Researcher: A phenylalanine in a loop, next to a leucine, marks this site on a PRC-barrel domain containing protein from the Terrabacteria group.

The target is: MTDTNDRHDTPAAYDSDDTPTLFSLNDESYDVKDPAEDVRNRTVVDRNGEEIGSIDDLLIDDREHKVRFLRVTSGGFLGIGAKHRLIPVDAVTRITEDTVSVDQTGEQVGSGPEYDPTVASDEAWRKDAHRDDGYYGGLYKHYGYSPYWTPGYAYPAYPFYL

The starting minibinder is: SLYLRLKLKNILKEMREFKPELEEAAKEYAEENGDQEFYDDIMEEMDELLDNVQEILAKVDEVDEESLKETIKEIIEEMKKFLTEVIKKIASQ

Co-folded model of the target and the binder:
């Protein structure tokens, strides 16, 4: 058995064999088989029906090819001065042709960490973000969901069908 | 495709929500500087850009996706250029 003190606390969490990679649907040449599953450009509304922003990208894991986060853009004009945030798909309560509803209030979403796509393009950052105390783990904690890489995780199947 | 149709709808919605703010700023500048032509030109160009997006949205299913993506990119670039020039003019006072 390896020395548990050094290897248990750090390297296993960053091992590429055990950690999935999230990739941007905008940056990859993927075809979405079912148009209803490509929720980009749909309006995101909070639990009160109030608009939060719109989905401008999807983050998909390389293991199951499932959408794990919605990238939501708000404010600004045509990207100028806009803010980006990630919302885990676990938050979604309803999907229609032009709208995605989430269980949180706009205030709760707005209090979460911003997401910077230019920083997130760095591979080392993406691997560090998958730690439980990293960026993605912090998002799950903020919203009160288990991280998708947790054993026994169940994907929320029907919120993504019309 | 639904993705590109919704992108165009979002662009159009953002332009419509922005137009009143642009009009207020252009009107205020025109009154302070006695430049009604500035206001008229800005609002005419904004309306022309809106009309262009509406026409493209009306034909969204008749155009191949690659051509449509390029057209949307050009629309966004044109609007950013327009906004930059307006802000520069207002700030030069």
């Amino acid at each position: 058995m390896t020395d548990t003190n050094d290897r248990h606390d750090t390297p296993a969490a960053y091992d590429s064999d055990d950690t999935p990679t999230l990739f941007s649907l905008n940056d990859e040449s993927y075809d979405v088989k079912d148009p209803a599953e490509d929720v980009r450009n749909r309006t995101v509304v909070d639990r009160n029906g109030e608009e939060i922003g719109s989905i401008d990208d999807l983050l998909i894991d390389d293991r199951e090819h499932k959408v794990r986060f919605l990238r939501v853009t708000s404010g600004g004009f045509l990207g100028i001065g806009a803010k980006h945030r990630l919302i885990p798909v676990d938050a979604v309560t309803r999907i229609t042709e032009d709208t995605v509803s989430v269980d949180q209030t706009g205030e709760q979403v707005g209090s979460g960490p911003e997401y910077d796509p230019t920083v997130a393009s760095d591979e080392a950052w993406r691997k560090d973000a998958h730690r439980d105390d990293g960026y993605y783990g912090g998002l799950y904690k903020h919203y009160g969901y288990s991280p998708y890489w947790t054993p026994g995780y169940a994907y929320p199947a029907y919120p993504f069908y019309l | 495709s639904l993705y590109l149709r919704l992108k165009l709808k979002n662009i159009l919605k953002e332009m419509r929500e922005f137009k009143p703010e642009l009009e207020e700023a252009a009107k205020e500048y025109a009154e302070e500087n006695g430049d009604q032509e500035f206001y008229d030109d800005i609002m005419e160009e904004m309306d022309e850009l809106l009309d262009n997006v509406q026409e493209i949205l009306a034909k969204v299913d008749e155009v191949d996706e690659e051509s449509l993506k390029e057209t949307i990119k050009e629309i966004i670039e044109e609007m950013k250029k327009f906004l930059t020039e307006v802000i520069k003019k207002i700030a030069s006072q």

How do they meet?

Modeller: All structures and binding outcomes here are predictions, and none is a measurement. The binder's first helix runs past the target's N41, on a strand, to its loop residues F77 and L78. The third helix reaches the target's L78 and I80. Each step is compared with the reference, the best design so far.

Researcher: What does E14Q+F18K do in the binder's first helix?

Modeller: It scores about level, so the reference stays. Glutamine keeps the hydrogen bond to the target's L78 backbone, and both new side chains lie against its F77. Lysine's long carbon stem may partly stand in for the ring.

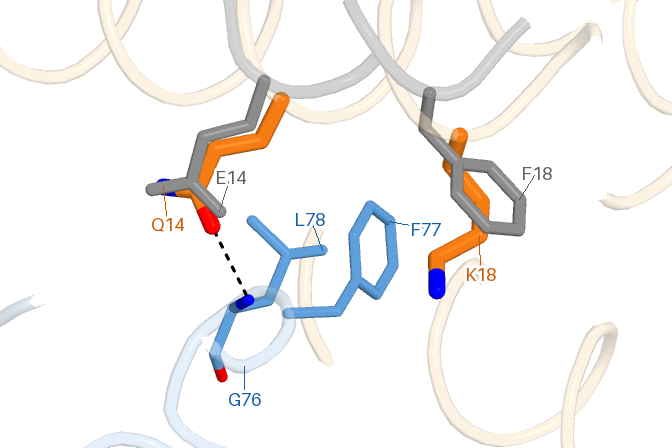
E14Q+F18K beside the target's G76, F77 and L78, with old side chains gray, new ones orange and target residues blue. The close-ups each come from a single predicted structure, whose polar contacts are dashed; the text follows the consensus of the predictions, so the two can differ.

Researcher: And Y3L+I11A, in the same helix?

Modeller: That scores far below the reference, with no reliable placement on the target. The binder's Y3 lies against the target's R40 and N41, and its I11 against L78. Shrinking both may weaken two separate footholds.

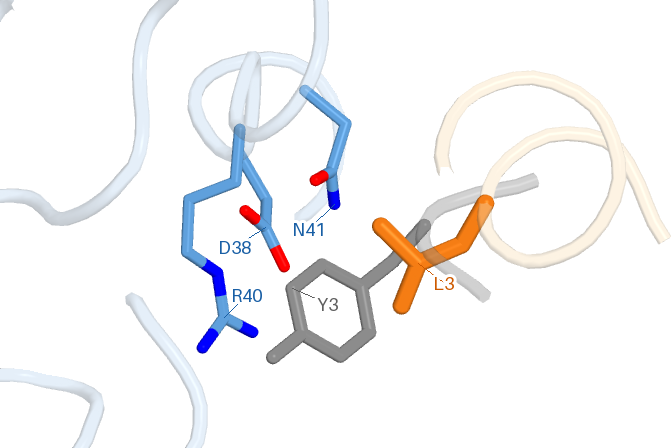
Y3L near the target's D38, R40 and N41.

Researcher: What about L6I+L83A?

Modeller: It also falls far below, and the binding position is uncertain. The binder's L6 rests on the target's N41 and D98, while its L83, in the third helix, only grazes F77 and I80. Isoleucine's branch near the backbone may fit poorly, or alanine may leave a gap.

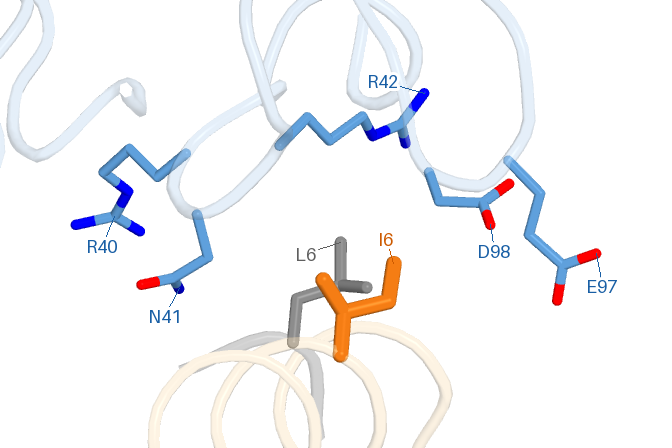
L6I among the target's R40, N41, R42, E97 and D98.

Researcher: How does Y3R+T84L fare?

Modeller: It scores above the reference and replaces it. Arginine keeps the backbone hydrogen bond with the target's N41 and adds a salt bridge to D38, despite the like charge of nearby R40. Neither threonine nor leucine at binder position 84 makes lasting target contact. The salt bridge is a plausible cause, though the replacements are not separated.

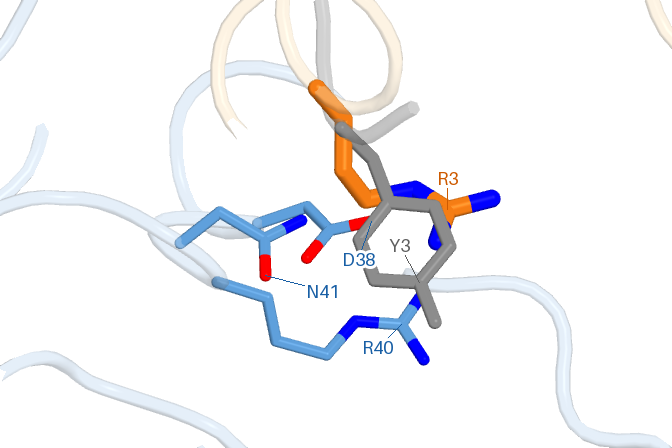
Y3R with the target's D38, R40 and N41.

Researcher: From there, R3Q+E14L?

Modeller: The pair lands far below. Glutamine hydrogen bonds to the target's N41 and the backbone of D38 and R40, but cannot make the salt bridge. Leucine still touches the target's F77 but has no polar group for the L78 backbone, and the binder's I11 loses L78 too. Either replacement could be responsible.

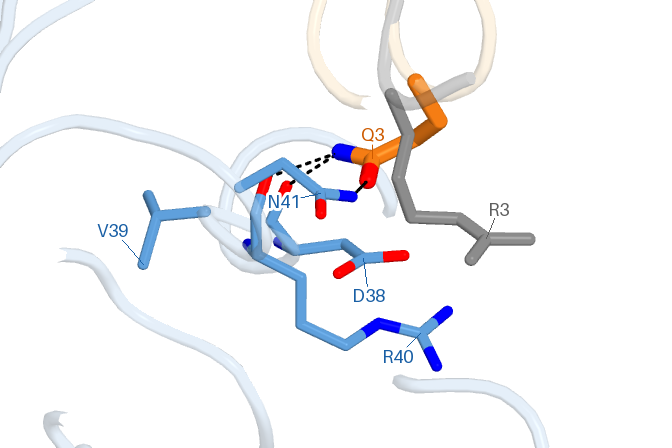
R3Q alongside the target's D38, V39, R40 and N41.

Researcher: What happens with R3Y+M79G?

Modeller: It scores about even, leaving the reference unchanged. Tyrosine gives up the salt bridge to the target's D38. Glycine, in the third helix, loses most of methionine's contact with the target's F77 and L78, while the binder's M46 now reaches F77. Gains and losses may cancel.

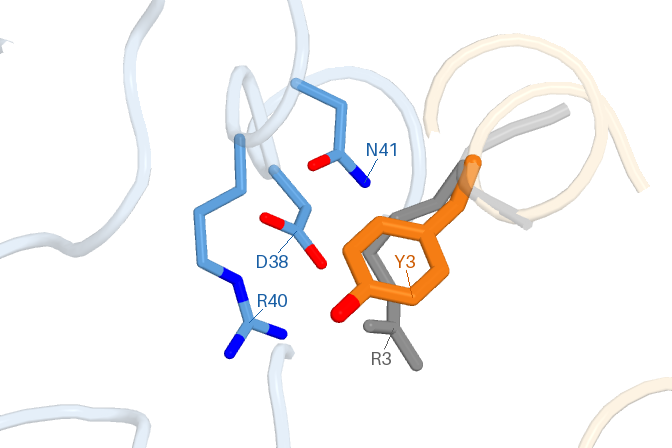
R3Y next to the target's D38, R40 and N41.

Researcher: And L2K+E14R?

Modeller: Far below the reference, with no dependable bound arrangement. The binder's L2 rests on the target's E97, and its E14 hydrogen bonds to the L78 backbone. Lysine beside a glutamate sounds attractive, but any benefit is not enough here. Arginine may fit the loop poorly, though no contacts are available to confirm it.

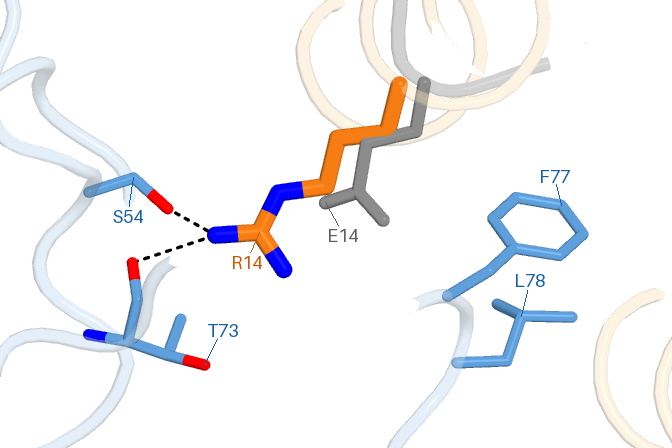
E14R near the target's S54, T73, F77 and L78.

Researcher: What does K7M do alone?

Modeller: It scores below. Methionine lies against the target's N41 just as lysine does, but the binder's R3 loses its backbone hydrogen bond there. This polar patch seems to prefer lysine.

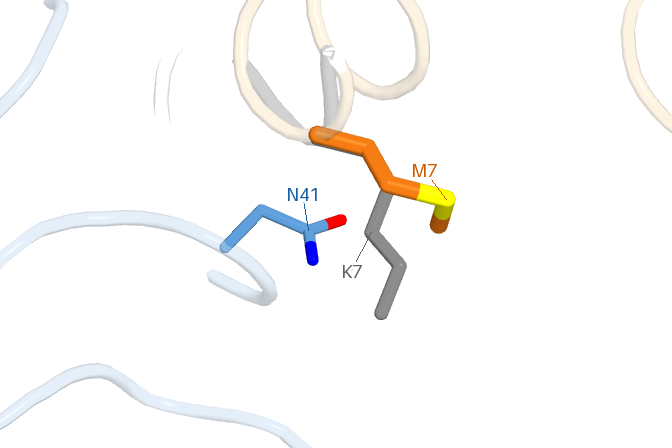
K7M beside the target's N41.

Researcher: How about M15A+M46L, in the first and second helices?

Modeller: This one scores above and becomes the reference. Alanine still touches the target's F77, and binder position 46 has no stable target contact before or after. The binder's L83 and L84 gain the target's I80, although E14 loses some packing on L78. The helices may be settling differently around the loop.

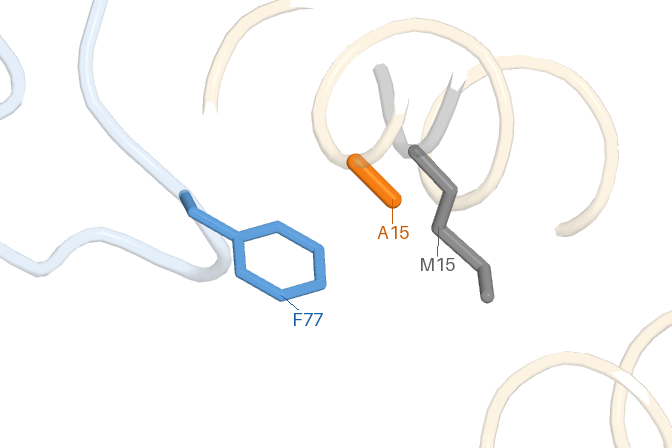
M15A against the target's F77.

Researcher: Next, L2D+R3W?

Modeller: It comes in below the reference. Aspartate loses leucine's contact with the target's E97, whose charge may repel it. Tryptophan keeps the R40 contact and the backbone hydrogen bond with N41, but cannot pair with D38's charge.

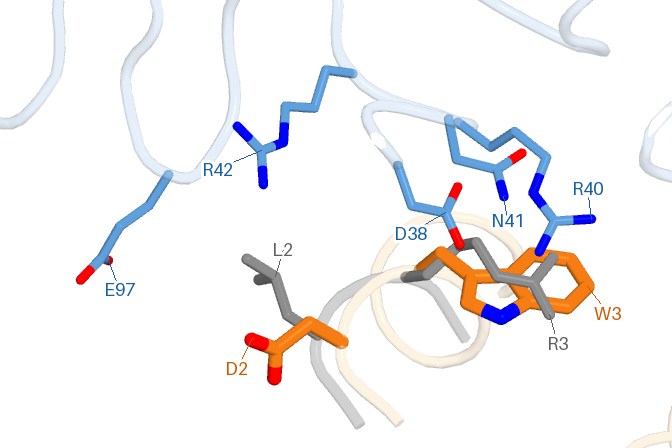
L2D+R3W with the target's D38, R40, N41, R42 and E97.

Researcher: What if A15M restores that methionine?

Modeller: The design scores below, so alanine stays. Both residues touch the target's F77, but with methionine the binder's K80 loses the target's L78, and its L84 loses I80. This isolates a preference for alanine in this background, perhaps because extra bulk holds the loop away from the third helix.

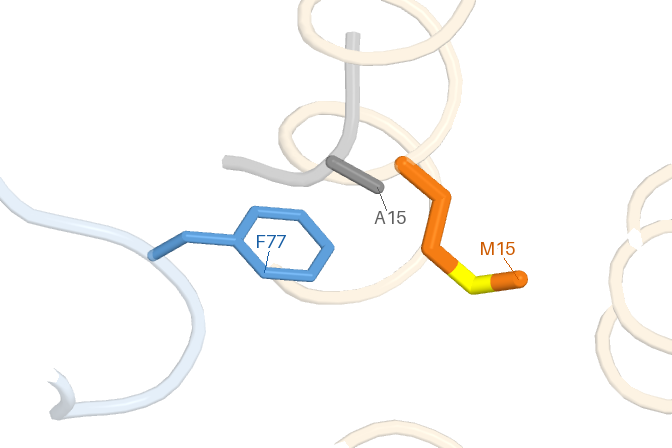
A15M next to the target's F77.

Researcher: And M79G by itself?

Modeller: It scores above, giving a new reference. Methionine's packing on the target's F77 and L78 dwindles to a brush with L78, but the binder's L46, L49 and L50 all gain F77. Glycine usually destabilizes helices, yet here it appears to clear room for the ring to reach the second helix. Its earlier pairing with R3Y may have masked a benefit, though the background differs.

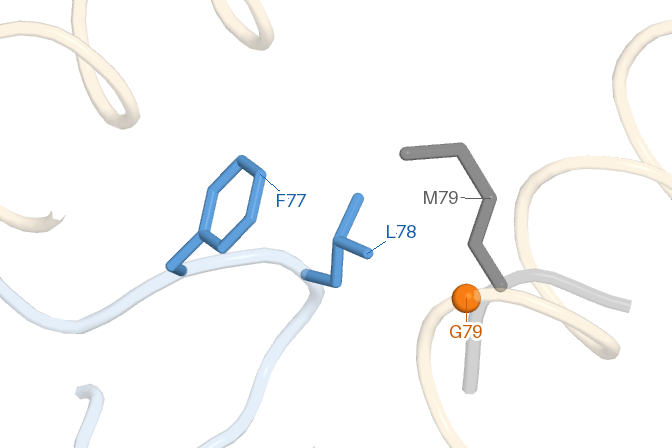
M79G beside the target's F77 and L78.

Researcher: What comes of L6V+K80A?

Modeller: A result far below the reference. The binder's L6 spans the target's N41, R42 and D98, whereas valine reaches only N41. Alanine hardly touches the target's I80, where lysine packs, and the binder's R3 loses its backbone hydrogen bond. Both side chains may simply be too short.

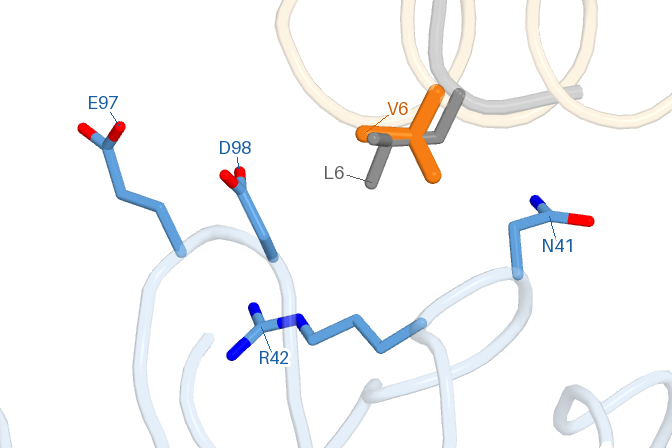
L6V near the target's N41, R42, E97 and D98.

Researcher: And E14F+L50V?

Modeller: That too scores far below. Phenylalanine touches the target's F77 but cannot hydrogen bond to the L78 backbone, and the binder's I11 slips off L78. Valine, in the second helix, loses leucine's contact with F77. Both sides of the loop seem less well held.

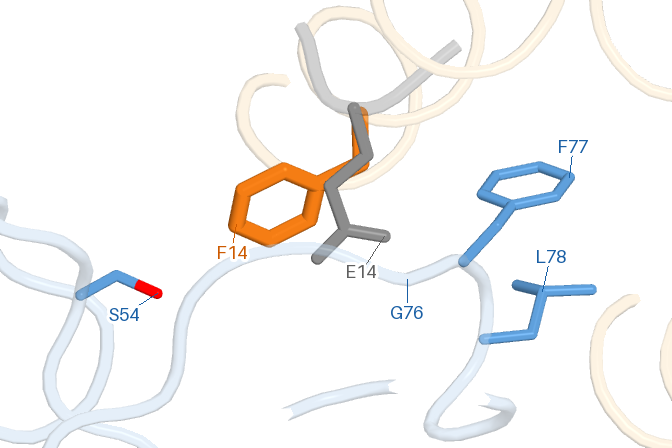
E14F with the target's S54, G76, F77 and L78.

Researcher: How does F18G+L46M turn out?

Modeller: Below the reference, which stays. Glycine removes the binder's F18 contact with the target's F77. Methionine keeps touching that ring, but the binder's L50 no longer does. The enclosure probably loosens, though neither replacement can be singled out.

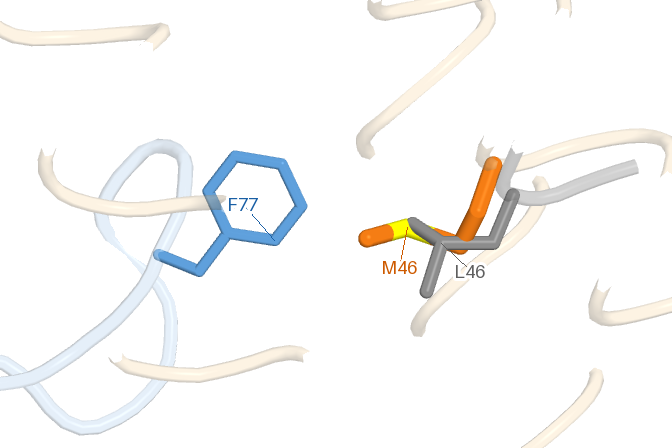
L46M against the target's F77.

Researcher: Which design is best overall?

Modeller: The one carrying Y3R+M15A+M46L+M79G+T84L. It scores far above the start, and its interface is predicted with confidence.

Its sequence is: SLRLRLKLKNILKEAREFKPELEEAAKEYAEENGDQEFYDDIMEELDELLDNVQEILAKVDEVDEESLKETIKEIIEEGKKFLLEVIKKIASQ

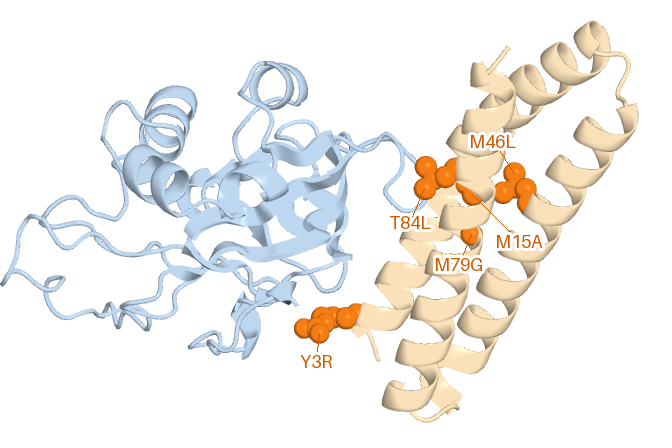
The final complex, with the target pale blue, the binder pale orange and side chains that differ from the start as orange spheres.

Researcher: So what does this target want from a binder?

Modeller: The predictions favor a roomy hydrophobic pocket for the target's F77. The binder's F18, L46, L49, L50 and L83 line it, with small A15 and G79 apparently making space. The binder's I11 and I76 meet the target's L78, and its K80, L83 and L84 meet I80. Binder position 14 seems to need glutamate or glutamine to hydrogen bond to the L78 backbone.

Along the polar patch, they favor the binder's R3 paired with the target's D38, and its L6, K7 and N10 around N41. Its L2 rests on the target's E97 and its K13 pairs with E51, though N10 and K13 are never varied.

Avoid methionine at binder positions 7, 15 and 79. Evidence from paired replacements also argues against isoleucine or valine at 6, hydrophobic residues or arginine at 14, and shortening the side chains at 11, 50, 80 or 83.